# Designing a minibinder for a helix-turn-helix protein

The target is a helix-turn-helix domain-containing protein from Sphingomonadales, possibly one domain of a longer chain. The binder is an 86-residue minibinder with three helices.

Target sequence: MHKKGTFVQLINAAAIGGRMLETRKDHDLPQSKVAALLHISDRGYKNYETGKREIPLSVALAFCERFGISFSWLVTGTDCLHPDDVGVAVGELVSEIFAESSKRGLQLTPTQAGKIGAYIFKTCHTNRTSPNQEVAAVFELMGED

Starting binder: SSPAEMQARFERLAPQLLQGQAELAAAEEPPPPQYEEDMARLNSLLIKLLAAFQRGIYDAEREAMLREAEELMARVLAARRRMRGQ

Modelled complex:
């Protein structure tokens, strides 16, 4: 393994499969259930999860969408962001917050926006999830008021 | 290439790979070994490219990966036409 913090050959079937296993266990699902959710065979899913075969791009995208996890985390295992990528991730998060707020007709105070952003940033890091999944969940709860 | 151009090039390649993967999954006969190897390499490149682009990485190494992916895709598409009998 070369130096951490740069995008290098961190992509391998065993590491990706291990993160799939972790995700599945976090949702308390058997392999057959995940295979069904992804519309692939039980054997195929097992081969990807054990790292016996490299996951197809189509399956990786479906997996991330279904479980709300970051594609880059699935592939690289990084804690969401390299330090050099923080600005991009913050910009993405801000954009999603504004988009969801506008969609729902909500006016956020600066303090509310700051608290929501800090919560979502921490949650994405902790849960290895995408900003748009976490933003939507927070605004769904707020909209029920 | 600019980040926008690299993203557009990726977006032209990805649907072609996804289509090819769907066709392989449905195929009753195994493809020629070279085609299978090219498709596997293409899959690995596009996975790496997408992960990098999501982190905002658009450098010379990604440009080289895109060029290789484009060359592989051209070869894959030509082989696919031959397998269909033209």
């Amino acid at each position: 393994m070369h130096k951490k913090g740069t995008f290098v050959q961190l992509i391998n079937a065993a590491a990706i499969g291990g993160r799939m296993l972790e995700t599945r266990k976090d949702h308390d699902l058997p392999q057959s259930k995940v295979a069904a959710l992804l519309h692939i065979s039980d054997r195929g899913y097992k081969n990807y999860e054990t790292g016996k075969r490299e996951i197809p791009l189509s399956v990786a995208l479906a997996f991330c969408e279904r479980f709300g996890i970051s594609f880059s985390w699935l592939v690289t295992g990084t804690d969401c962001l390299h330090p050099d990528d923080v600005g991009v991730a913050v910009g993405e998060l801000v954009s999603e917050i504004f988009a969801e707020s506008s969609k729902r007709g909500l006016q956020l105070t600066p303090t509310q926006a700051g608290k929501i952003g800090a919560y979502i940033f921490k949650t994405c890091h902790t849960n290895r999830t995408s900003p748009n999944q976490e933003v939507a969940a927070v605004f769904e709860l707020m909209g029920e008021d | 290439s600019s980040p926008a151009e690299m993203q557009a090039r990726f977006e032209r390649l990805a649907p072609q790979l996804l289509q090819g993967q769907a066709e392989l999954a449905a195929a009753e006969e195994p493809p020629p070994p070279q085609y299978e190897e090219d498709m596997a390499r293409l899959n690995s490149l596009l996975i790496k490219l997408l992960a990098a682009f999501q982190r905002g990485i658009y450098d010379a190494e990604r440009e080289a990966m895109l060029r290789e992916a484009e060359e592989l895709m051209a070869r894959v598409l030509a082989a696919r036409r031959r397998m269909r009998g033209q």

The site includes the target's Glu54 to Ser58 stretch and its helical residues Phe71, Ser72 and Val75. All structures and changes in binding here are computed, not measured.

Each candidate is made from the current lead, initially the starting binder, and compared with it. Residues belong to the binder unless assigned to the target.

## Glutamine 21 to arginine, isoleucine 47 to leucine, alanine 51 to glycine, arginine 55 to lysine

Problem: What follows from editing helices 1 and 2 together?

Solution: Predicted binding is greatly reduced, and no reliable pose emerges. In the lead, Gln21 hydrogen-bonds to target Ser58, while Ile47 and Ala51 cover target Phe71 and Val75. Polar and nonpolar contacts may both suffer.

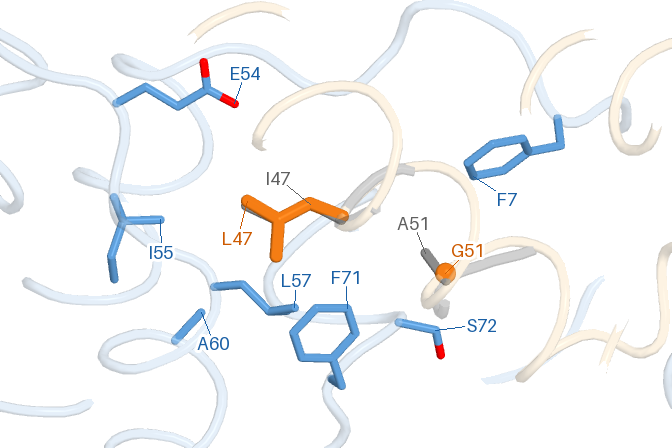
Isoleucine 47 to leucine and alanine 51 to glycine near target Phe71, with old side chains gray, new ones orange and target residues blue. In every panel, a dashed line is a polar contact in that particular model; the text counts only contacts that most of the models share.

## Asparagine 43 to valine, alanine 51 to leucine

Problem: Does helix 2 benefit from more hydrophobic side chains?

Solution: The pair is predicted to destabilize the complex severely, leaving its arrangement uncertain. Asn43 hydrogen-bonds to the backbone of target Ile55 and Leu57, which valine's side chain cannot do. Leucine may also crowd Ala51's space.

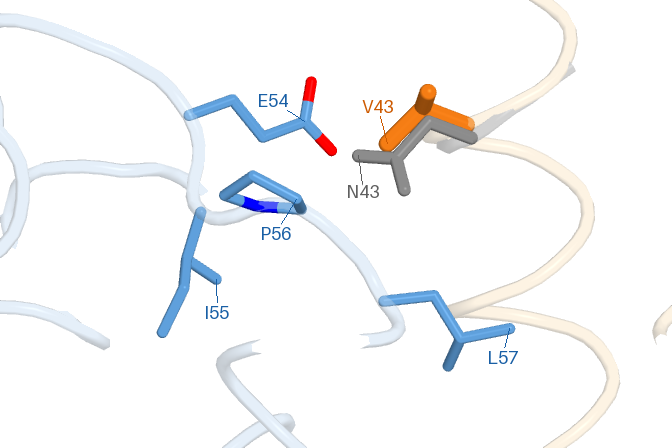
Asparagine 43 to valine beside target Ile55, Pro56 and Leu57.

## Leucines 17 and 18 to arginine, isoleucine 57 to alanine, glutamate 61 to glutamine

Problem: How does a more positively charged binder fare?

Solution: Predicted binding is sharply reduced, with no dependable pose. Both leucines rest against target Leu57, a poor partner for charged groups. They are the likelier cause, since Ile57 and Glu61 contribute little contact here.

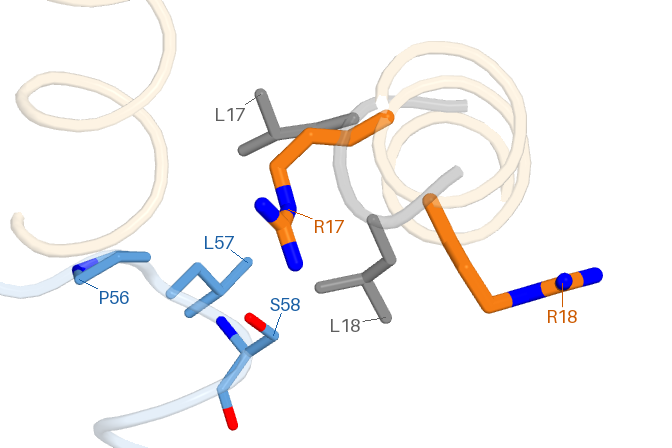
Leucines 17 and 18 to arginine near target Leu57 and Ser58.

## Lysine 48 to leucine, arginine 55 to histidine

Problem: What happens when helix 2 gives up two positive charges?

Solution: Predicted binding is reduced. Leu48 touches target Ile11 as lysine does. His55 gains a hydrogen bond to target Ser72 but loses arginine's contact with target His82, and the binder shifts. These contacts do not clearly explain the decline.

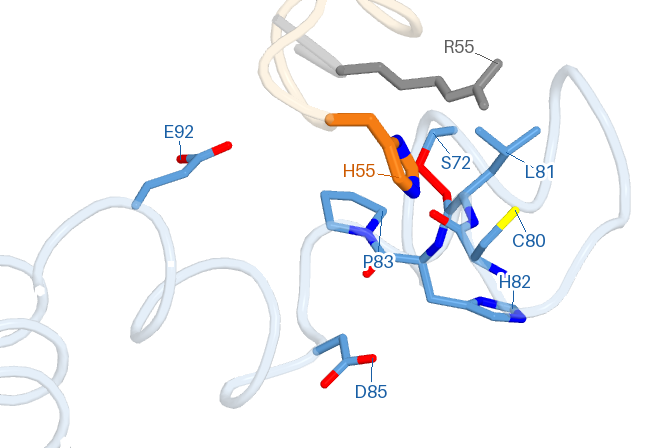
Arginine 55 to histidine near target Ser72 and His82.

## Leucine 18 to valine, leucine 50 to methionine

Problem: What do these hydrophobic swaps in helices 1 and 2 do?

Solution: Predicted binding is essentially unchanged, so the lead stays. In a shifted pose, the shorter Val18 keeps target Ser58 but loses target Leu57, while Met50 adds target Leu61 to its contact with target Phe71. Loss and gain may cancel.

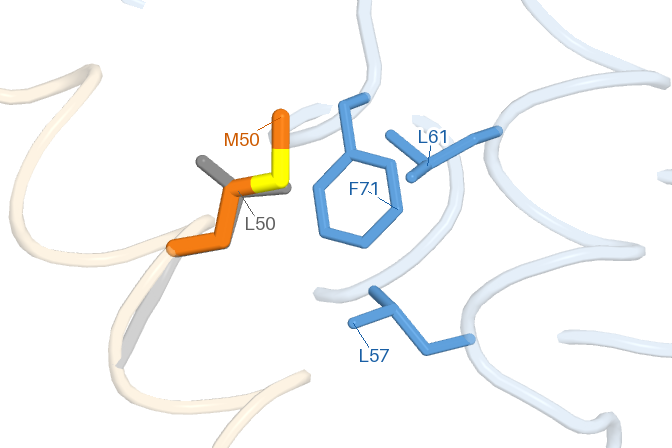
Leucine 50 to methionine near target Leu61 and Phe71.

## Glycine 20 to isoleucine, arginine 55 to histidine

Problem: How does His55 fare alongside an edit in helix 1?

Solution: Predicted binding is improved, and this candidate becomes the current lead. His55 hydrogen-bonds to target Ser72 and the backbone of target Thr78, and lies against target Cys80. Ser44 gains a hydrogen bond to target Glu54. Ile20 makes no lasting contact but may stiffen its helix. Since His55 also appears in a weaker candidate, it cannot take sole credit.

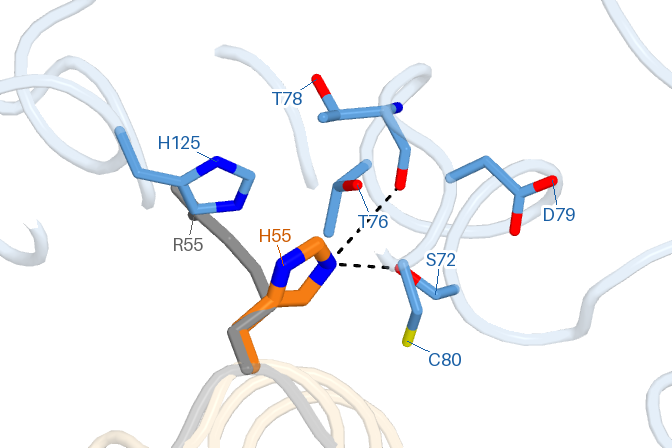
Arginine 55 to histidine among target Ser72, Thr78 and Cys80.

## Leucine 17 to glutamate, aspartate 59 to asparagine

Problem: What if helix 1 gains a negative charge and a loop loses one?

Solution: These edits are predicted to destabilize the complex strongly. Glu17 only grazes target Leu57, the binder shifts, and Gln21 loses its hydrogen bonds to target Ser58. Position 59 makes no steady contact either way, so charge beside the target's leucine is the likelier problem.

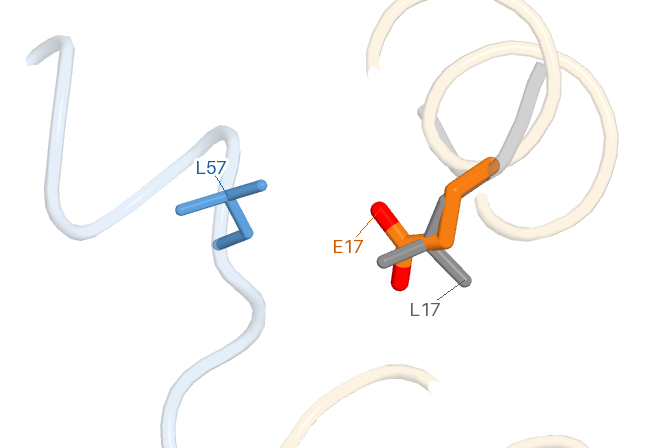
Leucine 17 to glutamate beside target Leu57.

## Glutamine 21 to arginine, lysine 48 to glutamine

Problem: Can a positive charge move from helix 2 to helix 1?

Solution: Predicted binding is much reduced. Arg21 still touches target Pro56 but lacks glutamine's hydrogen bonds to target Ser58, and Leu17 leaves target Leu57. Gln48 keeps target Ile11 and adds target Val8, which points suspicion toward position 21.

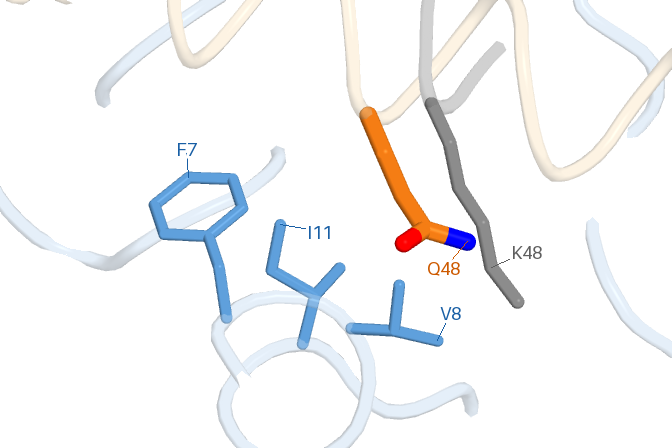
Lysine 48 to glutamine near target Val8 and Ile11.

## Asparagine 43 to tryptophan, isoleucine 47 and leucine 50 to tyrosine, alanine 52 to threonine

Problem: What do larger side chains along helix 2 bring?

Solution: They are predicted to destabilize the complex greatly, and no credible pose results. Ile47 and Leu50 already meet target Phe71, so tyrosines may not fit. Tryptophan also removes the amide that bonds to the target's backbone.

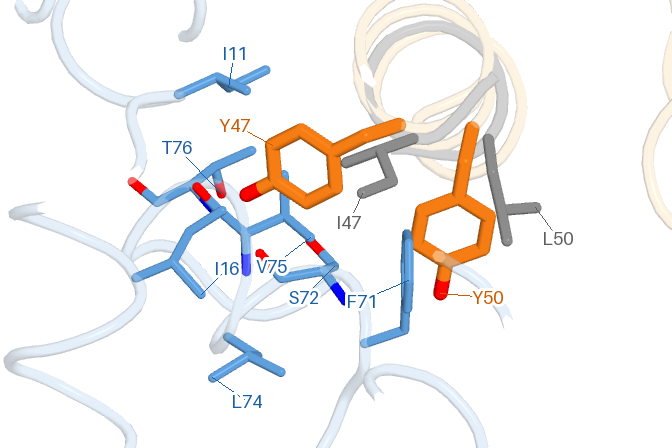
Isoleucine 47 and leucine 50 to tyrosine near target Phe71 and Val75.

## Glutamine 21 to arginine, lysine 48 to glutamate, alanine 51 and histidine 55 to serine

Problem: How does this set of polar replacements compare?

Solution: Predicted binding is heavily reduced, and the binder cannot be placed reliably. The edits disturb Gln21's bonds to target Ser58, Ala51's contact with target Val75 and His55's fit against target Thr78. Their shares cannot be separated.

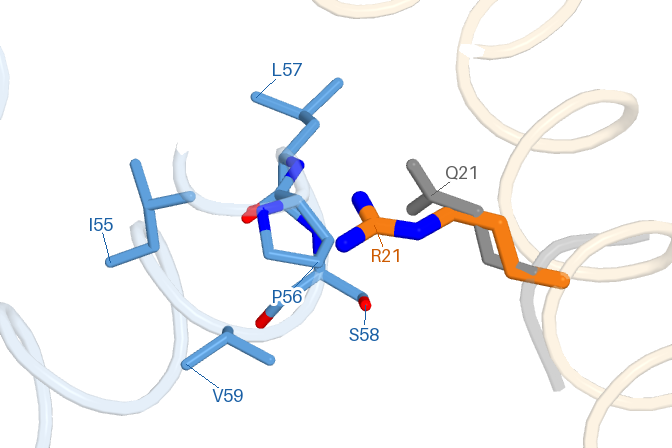
Glutamine 21 to arginine near target Pro56 and Ser58.

## Glutamine 21 to asparagine, glutamine 54 to glutamate

Problem: Can close chemical relatives replace these glutamines?

Solution: Predicted binding is drastically reduced, with no trustworthy pose. Asparagine may be too short to reach target Ser58. Gln54 hydrogen-bonds to the backbone of target Ser72, and glutamate both lacks its donor group and brings charge near target Phe71.

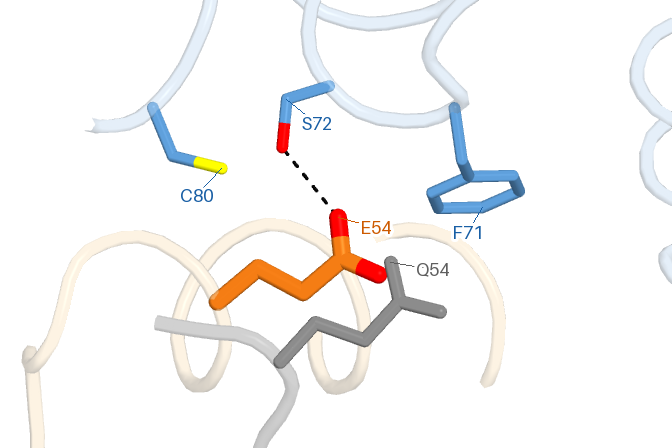
Glutamine 54 to glutamate near target Phe71 and Ser72.

## Glutamine 7 to leucine, arginine 62 to lysine

Problem: What comes of editing the early turns of helices 1 and 3?

Solution: The pair is predicted to stabilize the complex and gives the new lead. Neither old residue has a steady contact, nor does Lys62. In a shifted pose, Leu7 meets target Val86, Val90 and Phe121, and its neighbors join in. This hydrophobic patch may outweigh Gln54's lost hydrogen bond.

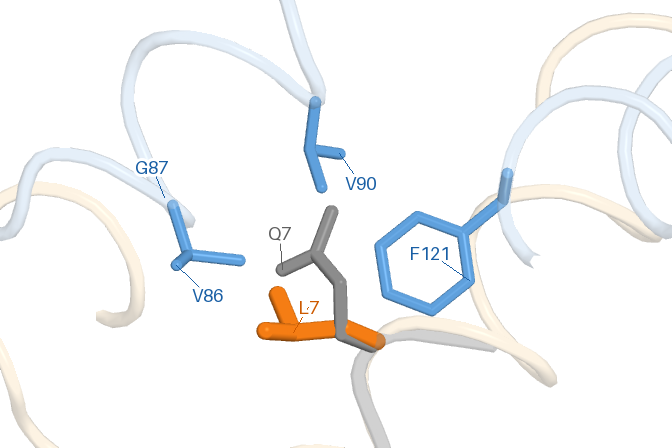
Glutamine 7 to leucine near target Val86, Val90 and Phe121.

## Leucine 46 to valine, alanine 51 to leucine

Problem: What if one side chain in helix 2 shrinks and another grows?

Solution: A large reduction in binding is predicted. Position 46 only brushes target Leu57 either way. Ala51 sits against target Phe7 and Val75, whereas leucine meets target Ser72 and Thr76 instead, suggesting that it cannot fit alanine's niche.

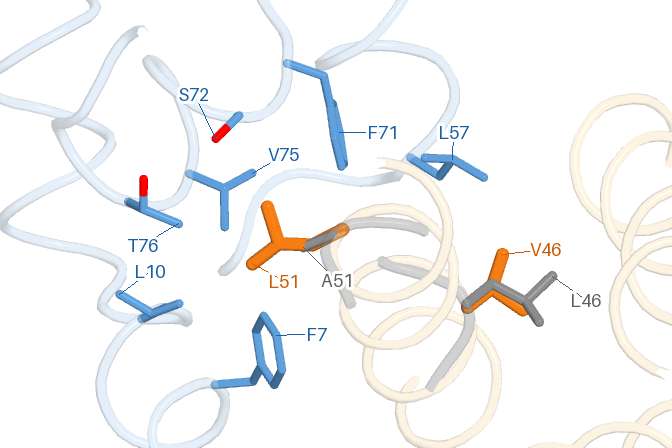
Alanine 51 to leucine and leucine 46 to valine, with target Phe7, Leu57 and Val75.

## Alanine 51 to glycine, tyrosine 58 to aspartate

Problem: How do smaller residues in helix 2 and the following loop perform?

Solution: Predicted binding is far reduced, and the pose is unresolved. Glycine removes the methyl group facing target Phe7 and Val75 and may loosen the helix. Tyr58 hydrogen-bonds to target Asp84, which aspartate could repel. Either edit may be responsible.

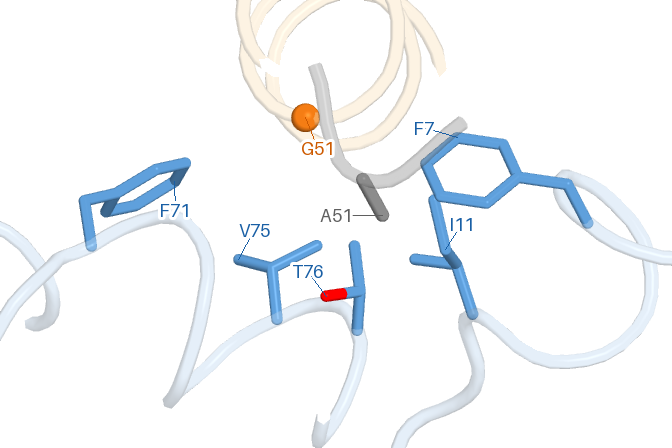
Alanine 51 to glycine near target Phe7 and Val75.

## Isoleucine 57 to methionine, leucine 77 to serine

Problem: What is the effect of these loop and helix 3 edits?

Solution: They are predicted to destabilize the complex. Met57 keeps target Phe7 and adds target Val8, but Ser77 loses leucine's contact with target Pro110. Ala51 also leaves target Val75. The lost nonpolar packing may outweigh the gain.

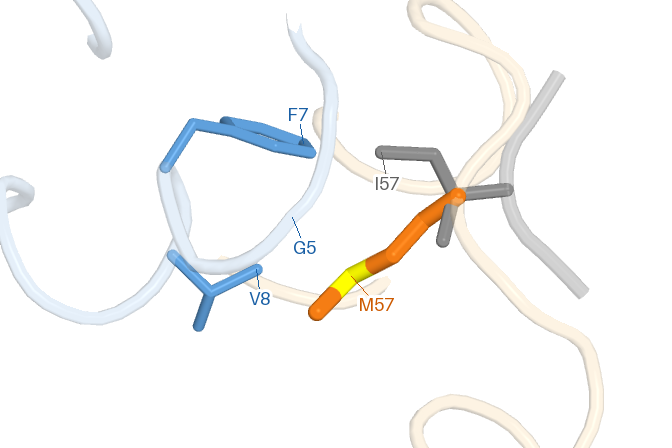
Isoleucine 57 to methionine near target Phe7 and Val8.

## Alanine 14 to methionine, leucine 17 to phenylalanine, leucine 46 to methionine, arginine 82 to glutamate

Problem: What follows from edits across all three helices?

Solution: Predicted binding is improved, making this the current lead. Position 14 trades target Val94 for target Leu57, which Phe17 also covers. As the pose shifts, Leu18 gains target Leu61 and Asn43 hydrogen-bonds to target Glu54, though Leu7 leaves its patch. Met46 and Glu82 contribute little contact. Fuller burial of target Leu57 is plausible as a cause, but no edit is tested alone.

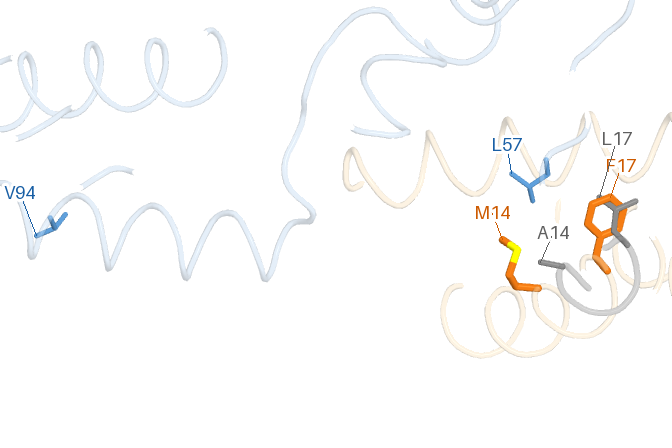
Alanine 14 to methionine and leucine 17 to phenylalanine, with target Leu57 and Val94.

## Leucines 7, 18 and 50 and isoleucine 57 to phenylalanine

Problem: Does the interface welcome more aromatic rings?

Solution: Predicted binding is greatly reduced. The rings retain the old contacts and Phe50 adds target Leu61, but Ser44 loses its bond to target Glu54 and Ala51 leaves target Val75. Crowding is possible, though the contacts scarcely explain so large a drop.

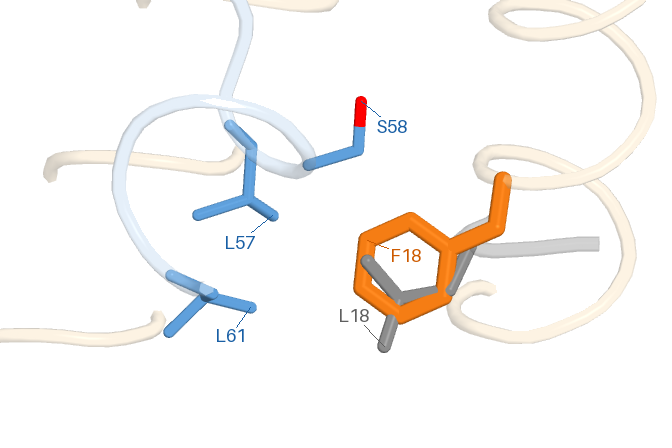
Leucine 18 to phenylalanine near target Leu57, Ser58 and Leu61.

## Alanine 51 to valine, glutamine 54 to methionine

Problem: How does a less polar end of helix 2 fare?

Solution: The edits are predicted to destabilize the complex substantially. Val51 adds target Phe71, but Met54 trades glutamine's hydrogen bond to target Ser72 for packing on that same ring. The binder shifts and sheds contacts elsewhere, perhaps pushed by valine's bulk.

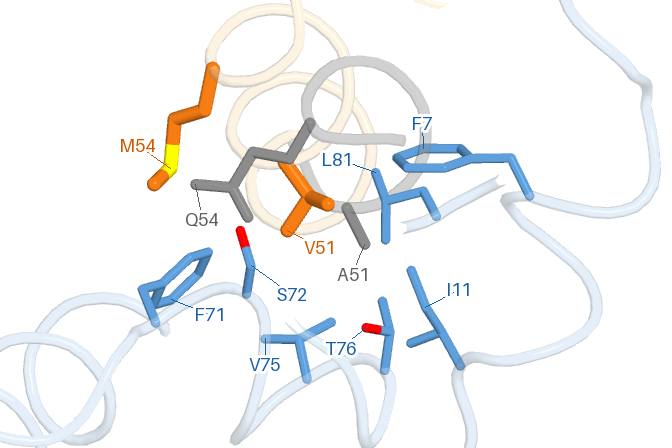
Alanine 51 to valine and glutamine 54 to methionine near target Phe71 and Ser72.

## Lysine 48 to arginine, glutamate 61 to glutamine

Problem: What do these conservative edits in helices 2 and 3 change?

Solution: Predicted binding is about unchanged, and the lead stands. Arg48 adds a salt bridge to target Glu54 and a hydrogen bond to the backbone of target Ile11. However, Asn43 and Ser44 lose their bonds to that glutamate, and Gln61 loses the backbone bond to target Gly5. The exchanges appear to balance.

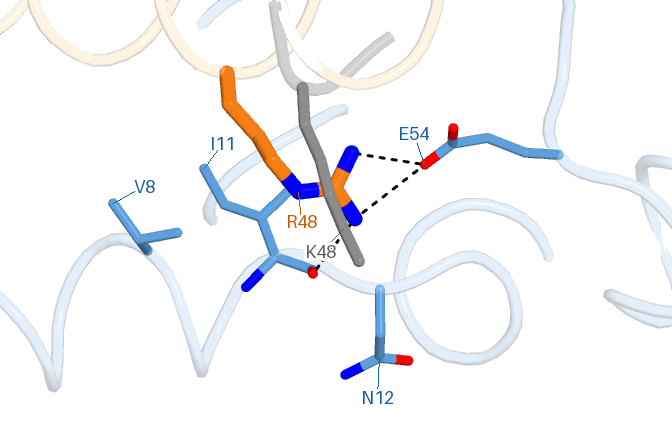
Lysine 48 to arginine near target Ile11 and Glu54.

## The final design

The best design is the lead that introduces Met14, Phe17, Met46 and Glu82, carrying forward Ile20, His55, Leu7 and Lys62. Its predicted binding is greatly improved over the start, and its interface is modelled with confidence.

Final binder: SSPAEMLARFERLMPQFLQIQAELAAAEEPPPPQYEEDMARLNSLMIKLLAAFQHGIYDAEKEAMLREAEELMARVLAARREMRGQ

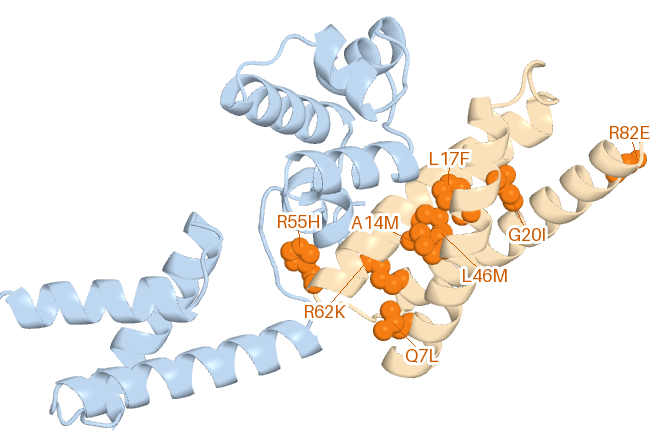
The final complex, with the target pale blue, the binder pale orange and side chains that differ from the start as orange spheres.

## What this target wants from a binder

The predictions favor nonpolar cover for target Leu57 from Met14, Phe17, Leu18 and Ile47, with Ile47 and Leu50 against target Phe71. They favor alanine at 51, beside target Phe7 and Val75: every candidate with a smaller, larger or polar residue there fares much worse, though always with other edits.

Around this core, the favored polar groups are Gln21 for target Ser58, Asn43 for the backbone of target Ile55 and Leu57, Ser44 for target Glu54, and Gln54 and His55 for target Ser72. Position 48 appears to suit lysine or arginine, whose long stems lie along target Val8 and Ile11.

The predictions argue against charge at 17 or 18, replacing the amides at 21, 43 and 54, and adding several aromatic rings at once. An added contact is worth having only when weighed against those it displaces.